# Reading a minibinder's interface with a LytTr domain, side chain by side chain

The surface this binder covers is a stretch of beta strands and loops with a little helix at its edge, where valines and aromatic rings lie among lysines and arginines. It belongs to a LytTr DNA-binding domain-containing protein from Bacillota, and the sequence may represent just one domain.

Target: MRVDMNIAENIKEPYAVIHAGELTPEIAELAREISQFGTGKGIIIGNLDDRKVVINPESIVLIRVVVEKVYIVTDDDTYRVGKRMYELLEILGSGFMQVSKSAAINLKHLESVEPSFNGVMLLHMKNGEKEYISRKFVPQLKKYLGL

Starting binder, a helical protein of 94 residues: GVKALLKELVENNPEFFNLLKAAVKAQQDGDEDETEKLVFEALELAEKELSKKLSMEYLFKIKAEIKHVIMEAVEYAYAQGGEASKITEFMSQQ

Co-folded model of the target and the binder:
Amino acid sequence: MRVDMNIAENIKEPYAVIHAGELTPEIAELAREISQFGTGKGIIIGNLDDRKVVINPESIVLIRVVVEKVYIVTDDDTYRVGKRMYELLEILGSGFMQVSKSAAINLKHLESVEPSFNGVMLLHMKNGEKEYISRKFVPQLKKYLGL
Amino acid sequence: GVKALLKELVENNPEFFNLLKAAVKAQQDGDEDETEKLVFEALELAEKELSKKLSMEYLFKIKAEIKHVIMEAVEYAYAQGGEASKITEFMSQQ
Repeated sequence: MRVDMNIAENIKEPYAVIHAGELTPEIAELAREISQFGTGKGIIIGNLDDRKVVINPESIVLIRVVVEKVYIVTDDDTYRVGKRMYELLEILGSGFMQVSKSAAINLKHLESVEPSFNGVMLLHMKNGEKEYISRKFVPQLKKYLGL
Repeated sequence: GVKALLKELVENNPEFFNLLKAAVKAQQDGDEDETEKLVFEALELAEKELSKKLSMEYLFKIKAEIKHVIMEAVEYAYAQGGEASKITEFMSQQ
């Protein structure tokens, strides 16, 4: 993609305009990244013991709510976060999917799915974590997987 | 393990046991939405009760296994004709 720059003293806040022939998933993702530039809105802070850690979104395997507290699991650690699950999903974007009232997964870390009774499915994450997907969310996952 | 924790809960918490019984009955009635609702309610109650004894870190690690054991107990009891005693029998197996 060609990028043109206009640097002038009279421009108080930077802005971007994307010119494209069609709206593709790649263009939509780029627009989201640009809109979050410099705002701090896309930063996720996790708590590990008495430490605050900036969480790399790509390292996230899943999000769980346990006893009304929100946790993020990475390959290495589990972090308590202050944001609600819906807020995290807004930040993280289409690479993440809610799978139940109390859980969401990073689709890039999904290893396998297997059926369970009552139309529920068991999800296996690449790091060995397991999570159930509720019947309500199964159609969305199947559509993503092309099933 | 997790099955032993849930066995103790079934024996000592009538609300938890009653949720499992209701889930079995909902499954017998073919009410898939009610079955899932009751399993979820049983999971939430188990997490709340176990949080009194277990660290949140450990409880988090076993959450999926808790749900798995609950679902298997309901399925086992349903397959055995829906008797409530089959829930307790399942929890006692190795």

Every structure here is a computed model, and every binding outcome is a prediction drawn from such models, with nothing measured. Each variant is compared with the parent sequence, the best design up to that point. Residues belong to the binder unless marked as the target's.

## 1. Leucine in place of Phe40, asparagine in place of Ser51

These two helix 3 changes are predicted to impair binding. In the parent, Phe40 rests against target Lys101, while Ser51 only grazes target Val67. The variant cannot be placed reliably on the target, and neither change can be blamed alone.

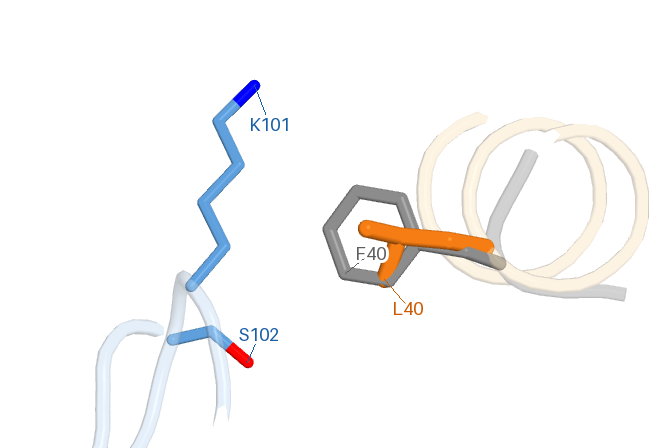
Leucine (orange) in place of Phe40 (gray), with target Lys101 and Ser102 in blue. Here and below, any dashes link polar atoms that lie close in one sampled model; only those that persist from model to model count as bonds in the text.

## 2. Leucine in place of Glu32, aspartate in place of Phe60

This pair is predicted to be harmless. On helix 3, Leu32 keeps the backbone hydrogen bond to target Asn118 but loses the salt bridge to target Arg135. On helix 4, Asp60 still meets target Val66 and Tyr71, giving up the ring's contacts with target Arg64, Val73 and Thr78. The large ring seems dispensable, though a tie leaves the parent sequence in place.

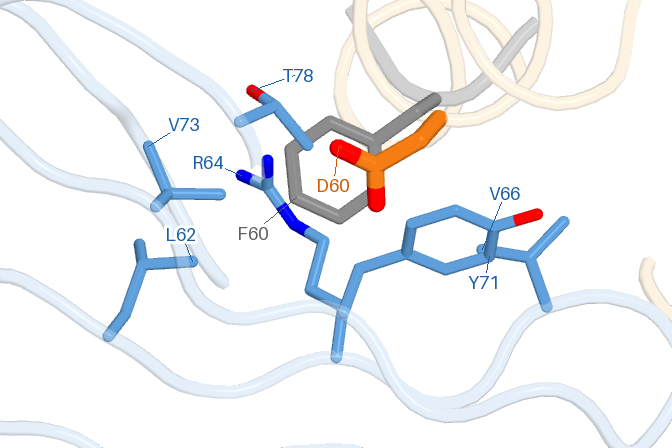
Aspartate in place of Phe60, with target Arg64, Val66, Tyr71, Val73 and Thr78.

## 3. Valine in place of His68

Valine at this helix 4 position makes a poorer predicted binder. His68 lies against target Tyr132 and hydrogen-bonds to it, whereas the variant has no dependable modelled position. Valine branches close to the backbone, and that shape may fit awkwardly here.

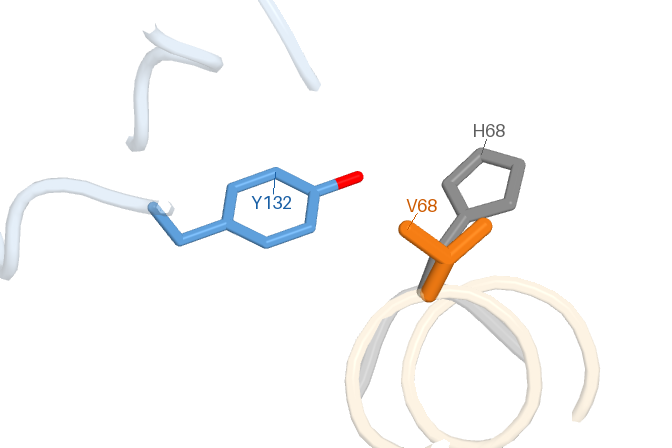
Valine in place of His68, beside target Tyr132.

## 4. Glycine in place of both Asp33 and Glu36

With two glycines in helix 3, the design is predicted to bind far worse. Asp33 forms a salt bridge with target Arg135, while Glu36 hydrogen-bonds to that arginine's backbone and to target Ser134. Without them, no convincing complex emerges. Glycine removes both acidic groups and may also loosen the helix.

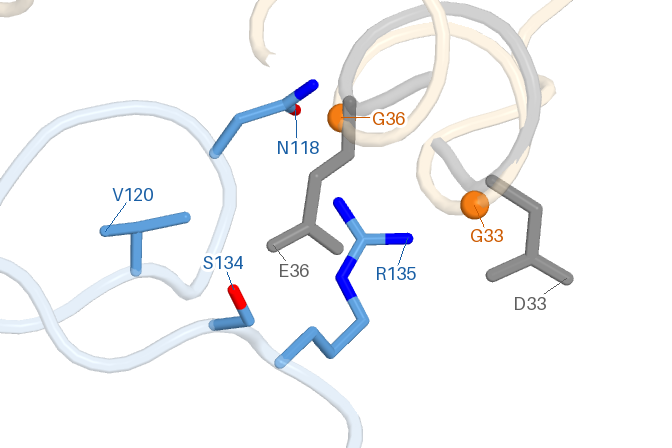
Glycines in place of Asp33 and Glu36, with target Asn118, Ser134 and Arg135.

## 5. Tyrosine in place of Glu36

This single change is predicted to be very harmful. The model no longer settles on a placement, even with Asp33 intact. A bulky ring probably cannot reproduce glutamate's hydrogen bonds to target Ser134 and the backbone of target Arg135.

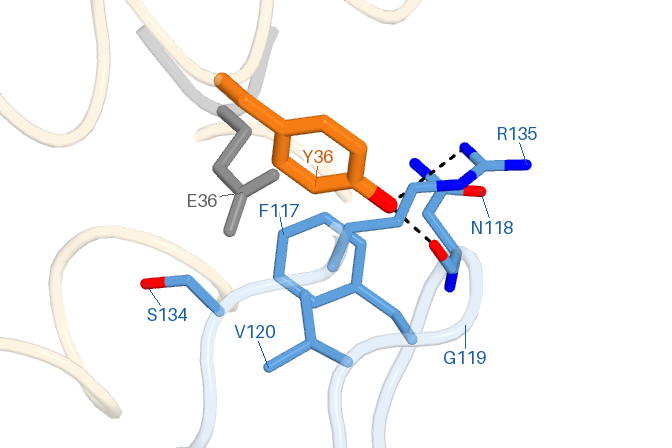
Tyrosine in place of Glu36, with target Phe117, Val120, Ser134 and Arg135.

## 6. Arginine in place of Glu36

The arginine variant is far less likely to bind, by the model. Its contacts are too uncertain to read, but it puts a positive charge where glutamate nestles against target Arg135. The site appears to prefer a negatively charged hydrogen-bond acceptor.

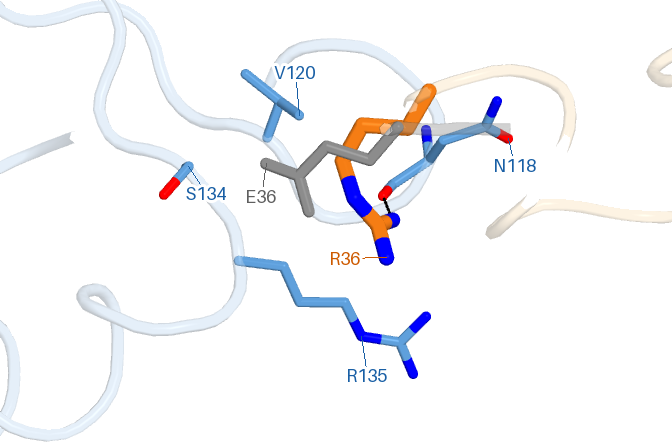
Arginine in place of Glu36, near target Ser134 and Arg135.

## 7. Threonine in place of Glu32

Predicted binding hardly moves with threonine. Thr32 loses touch with target Arg135 but retains the packing and backbone hydrogen bond with target Asn118. Two glutamates a helical turn apart can evidently differ greatly in importance.

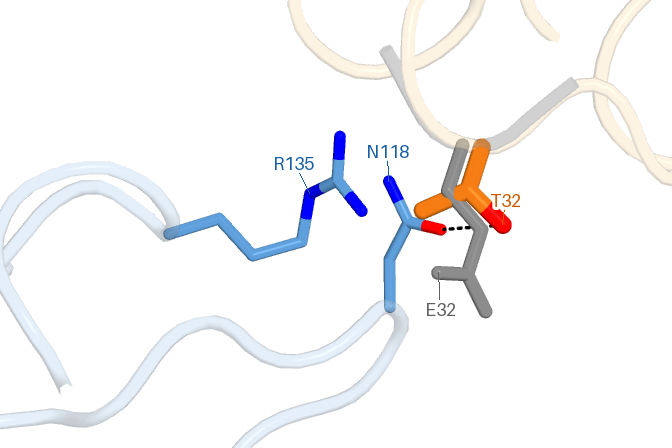
Threonine in place of Glu32, with target Asn118 and Arg135.

## 8. Isoleucine in place of Gln27, aspartate in place of Glu75

Together these changes are predicted to be neutral. Position 27 on helix 2 and position 75 on helix 4 both touch target Phe117, before and after. Aspartate still presents a charge to that nonpolar ring. The starting design remains the parent sequence.

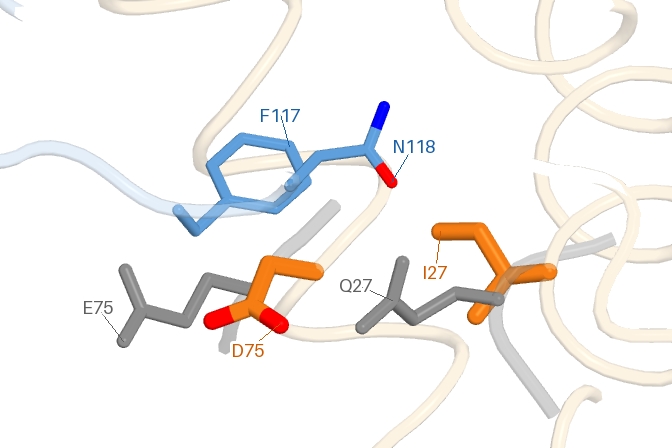
Isoleucine in place of Gln27 and aspartate in place of Glu75, with target Phe117 and Asn118.

## 9. Methionine in place of Glu75

Methionine is predicted to improve binding greatly. Like glutamate, it lies against target Phe117, so the likely explanation is chemistry: a flexible, nonpolar chain can cover the ring without the cost of pulling water away from a charge. The gain comes although Glu36 loses its hydrogen bond to target Ser134. Met75 joins the parent sequence.

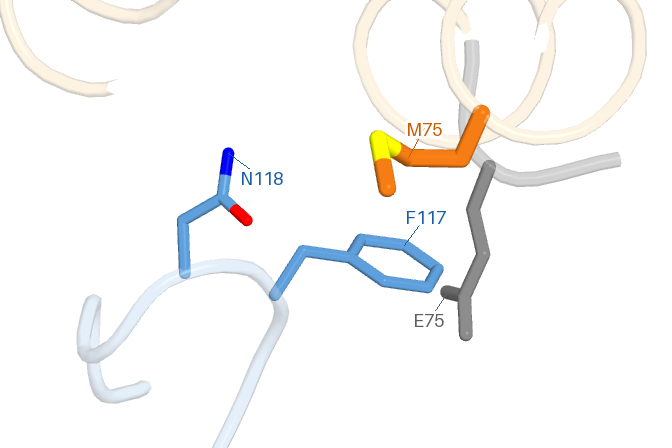
Methionine in place of Glu75, beside target Phe117 and Asn118.

## 10. Aspartate in place of Lys37, glycine in place of His68

The result is a better predicted binder. On helix 3, Lys37 has no lasting target contact, whereas Asp37 forms a salt bridge with target Lys101. Gly68 gives up histidine's hydrogen bond and most of its contact with target Tyr132, while Glu36 regains its bond to target Ser134. The new charge pair is a plausible contributor, but neither change is tested alone. Both carry forward.

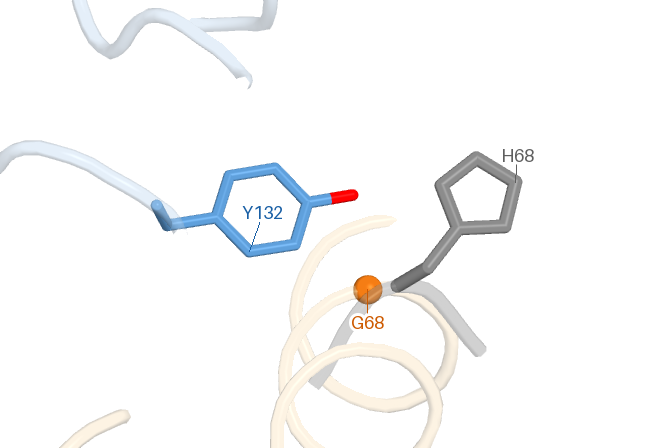
Glycine in place of His68, beside target Tyr132.

## 11. Leucine in place of Glu47

This helix 3 change is predicted to be helpful. Both side chains touch target Val66, but leucine is presumably the better partner for its hydrocarbon surface. Elsewhere, Lys48 meets target Val67 and Lys63 gains a salt bridge with target Glu131, while Glu36 again loses its bond to target Ser134. Leu47 is kept.

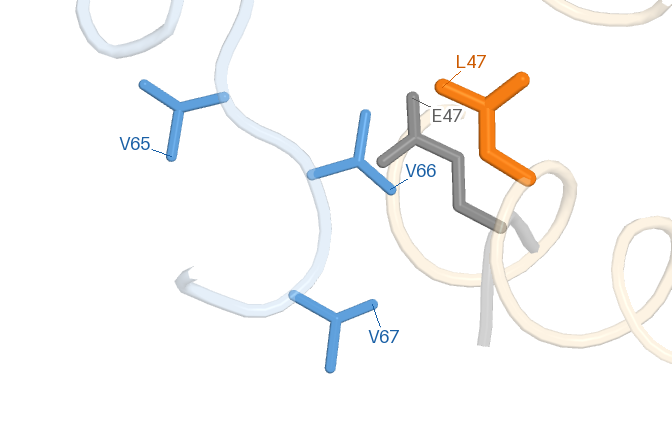
Leucine in place of Glu47, with target Val65, Val66 and Val67.

## 12. Phenylalanine in place of Ala64

With phenylalanine here on helix 4, the design is predicted to bind worse. Alanine touches target Lys130 and Tyr132, and the ring adds target Leu122 and Glu131. Other contacts shift: Lys63 gains hydrogen bonds, but Phe60 loses its backbone bond to target Arg64 and Phe40 leaves target Ser102. The extra bulk may nudge the binder out of its seat, and the parent retains alanine.

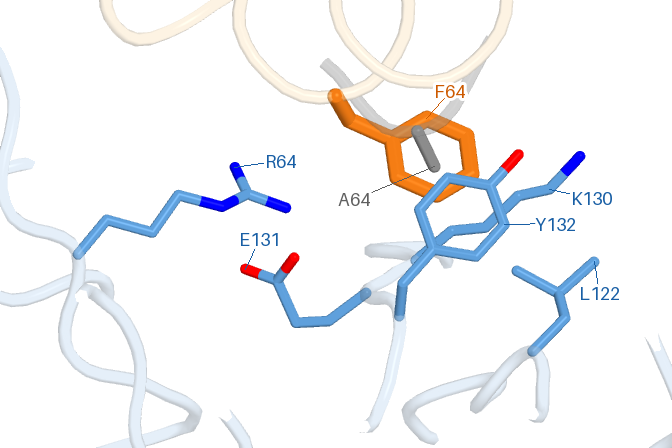
Phenylalanine in place of Ala64, with target Leu122, Lys130, Glu131 and Tyr132.

## 13. Serine in place of Glu36

Serine is predicted to impair binding. It still touches target Arg135 but loses the hydrogen bond to its backbone, along with the contact with target Ser134, probably for lack of reach. Asp37 and Phe40 also part from target Lys101, with Phe40 moving toward target Tyr132 and Ser134. Glu36 stays.

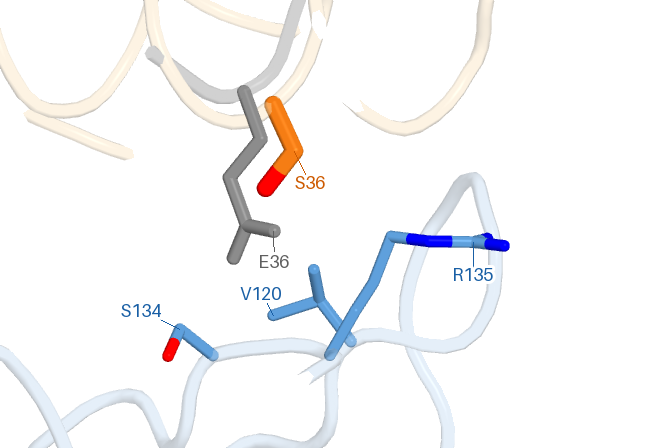
Serine in place of Glu36, with target Val120, Ser134 and Arg135.

## 14. Threonine in place of Glu32, in the current parent

Once again, threonine leaves predicted binding about the same. It maintains contact with target Asn118 and this time trades the salt bridge to target Arg135 for a hydrogen bond. The charge appears optional, and the parent is unchanged.

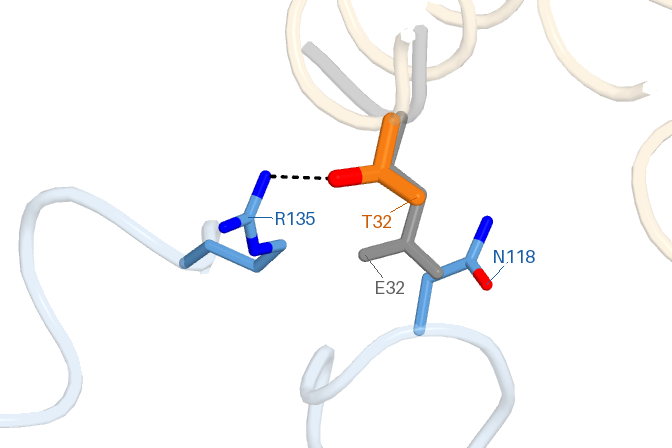
Threonine in place of Glu32, near target Asn118 and Arg135.

## 15. Valine in place of Phe60

The valine variant is more likely to bind, by the model. Though smaller, Val60 preserves the contacts with target Arg64, Val66, Tyr71 and Thr78. Meanwhile Met56 reaches target Val67, Lys63 hydrogen-bonds to the backbone of target Val65, and Glu36 recovers its bond to target Ser134. A few contacts disappear, including a close approach of like charges between Lys63 and target Arg64. A compact side chain may let helix 4 settle more comfortably. Val60 enters the parent sequence.

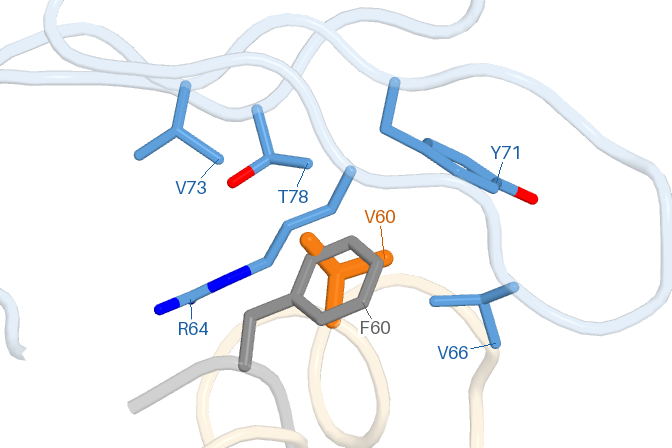
Valine in place of Phe60, with target Arg64, Val66, Tyr71, Val73 and Thr78.

## 16. Methionine in place of Lys48

This helix 3 change is predicted to make little difference, and it is not kept. Either side chain merely brushes target Val67, so there is probably little surface for methionine to bury.

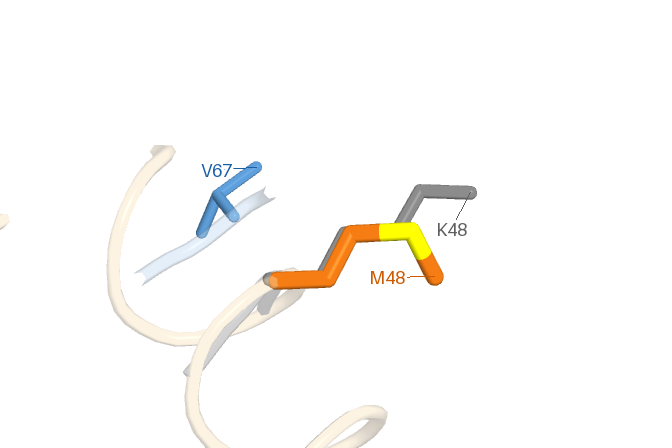
Methionine in place of Lys48, near target Val67.

## 17. Serine in place of Glu32

The serine variant is predicted to bind about as well as the parent, which stands. Ser32 remains against target Asn118 and Arg135 without the salt bridge, further suggesting that this charge pair contributes little.

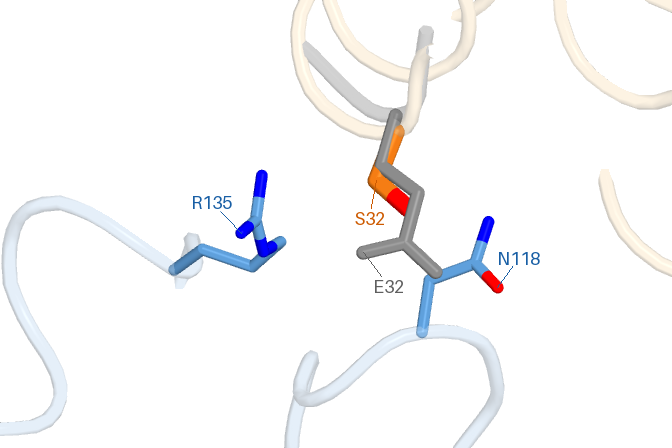
Serine in place of Glu32, with target Asn118 and Arg135.

## 18. Tyrosine in place of Leu59

Tyrosine at this helix 4 position is predicted to be harmful. It presses against target Val66, which leucine only skims, and Ala64 gains contact with target Lys130. However, Met56 loses its hold on target Val66 and Val67. The ring may displace a more useful neighbor, and Leu59 stays.

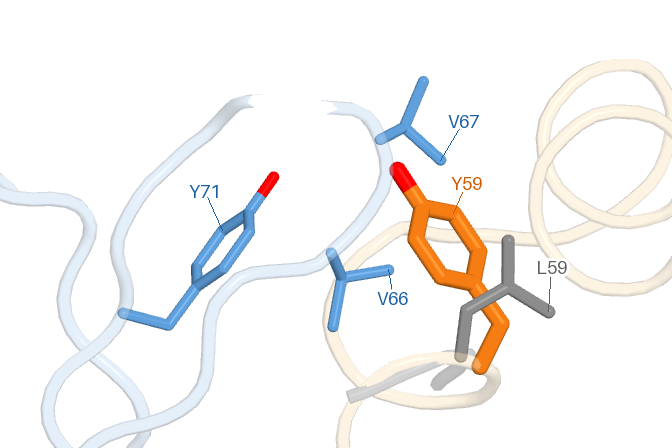
Tyrosine in place of Leu59, with target Val66, Val67 and Tyr71.

## The resulting design

Variant 15 is the best overall, a far better predicted binder than the start, with a confidently modelled interface. It carries Asp37, Leu47, Val60, Gly68 and Met75.

Final sequence: GVKALLKELVENNPEFFNLLKAAVKAQQDGDEDETEDLVFEALELALKELSKKLSMEYLVKIKAEIKGVIMEAVMYAYAQGGEASKITEFMSQQ

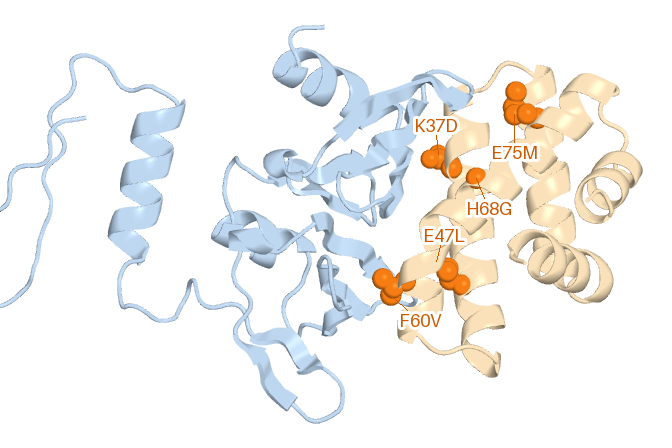
The whole complex, with the target pale blue, the binder pale orange and side chains that differ from the start as orange spheres.

## What this target wants from a binder

The predictions favor nonpolar side chains against the target's nonpolar spots: above all methionine at 75 on target Phe117, along with leucine at 47 on target Val66 and a compact valine at 60 by target Val66 and Tyr71. Met56, Lys63, Lys67 and Met71 also line the modelled interface, though no variant tests them.

On the polar side, they favor glutamate at 36, reaching target Ser134 and the backbone of target Arg135. Every replacement tried there lowers predicted binding. Aspartate at 37, facing target Lys101, also looks useful, although its gain is seen only together with Gly68. Positions 32 and 48 tolerate the changes tried.

The models argue against large rings at 59 and 64, valine at 68, and the combination of Leu40 with Asn51. Across this surface, matching the chemistry of an existing contact does more for predicted binding than adding bulk to make new ones.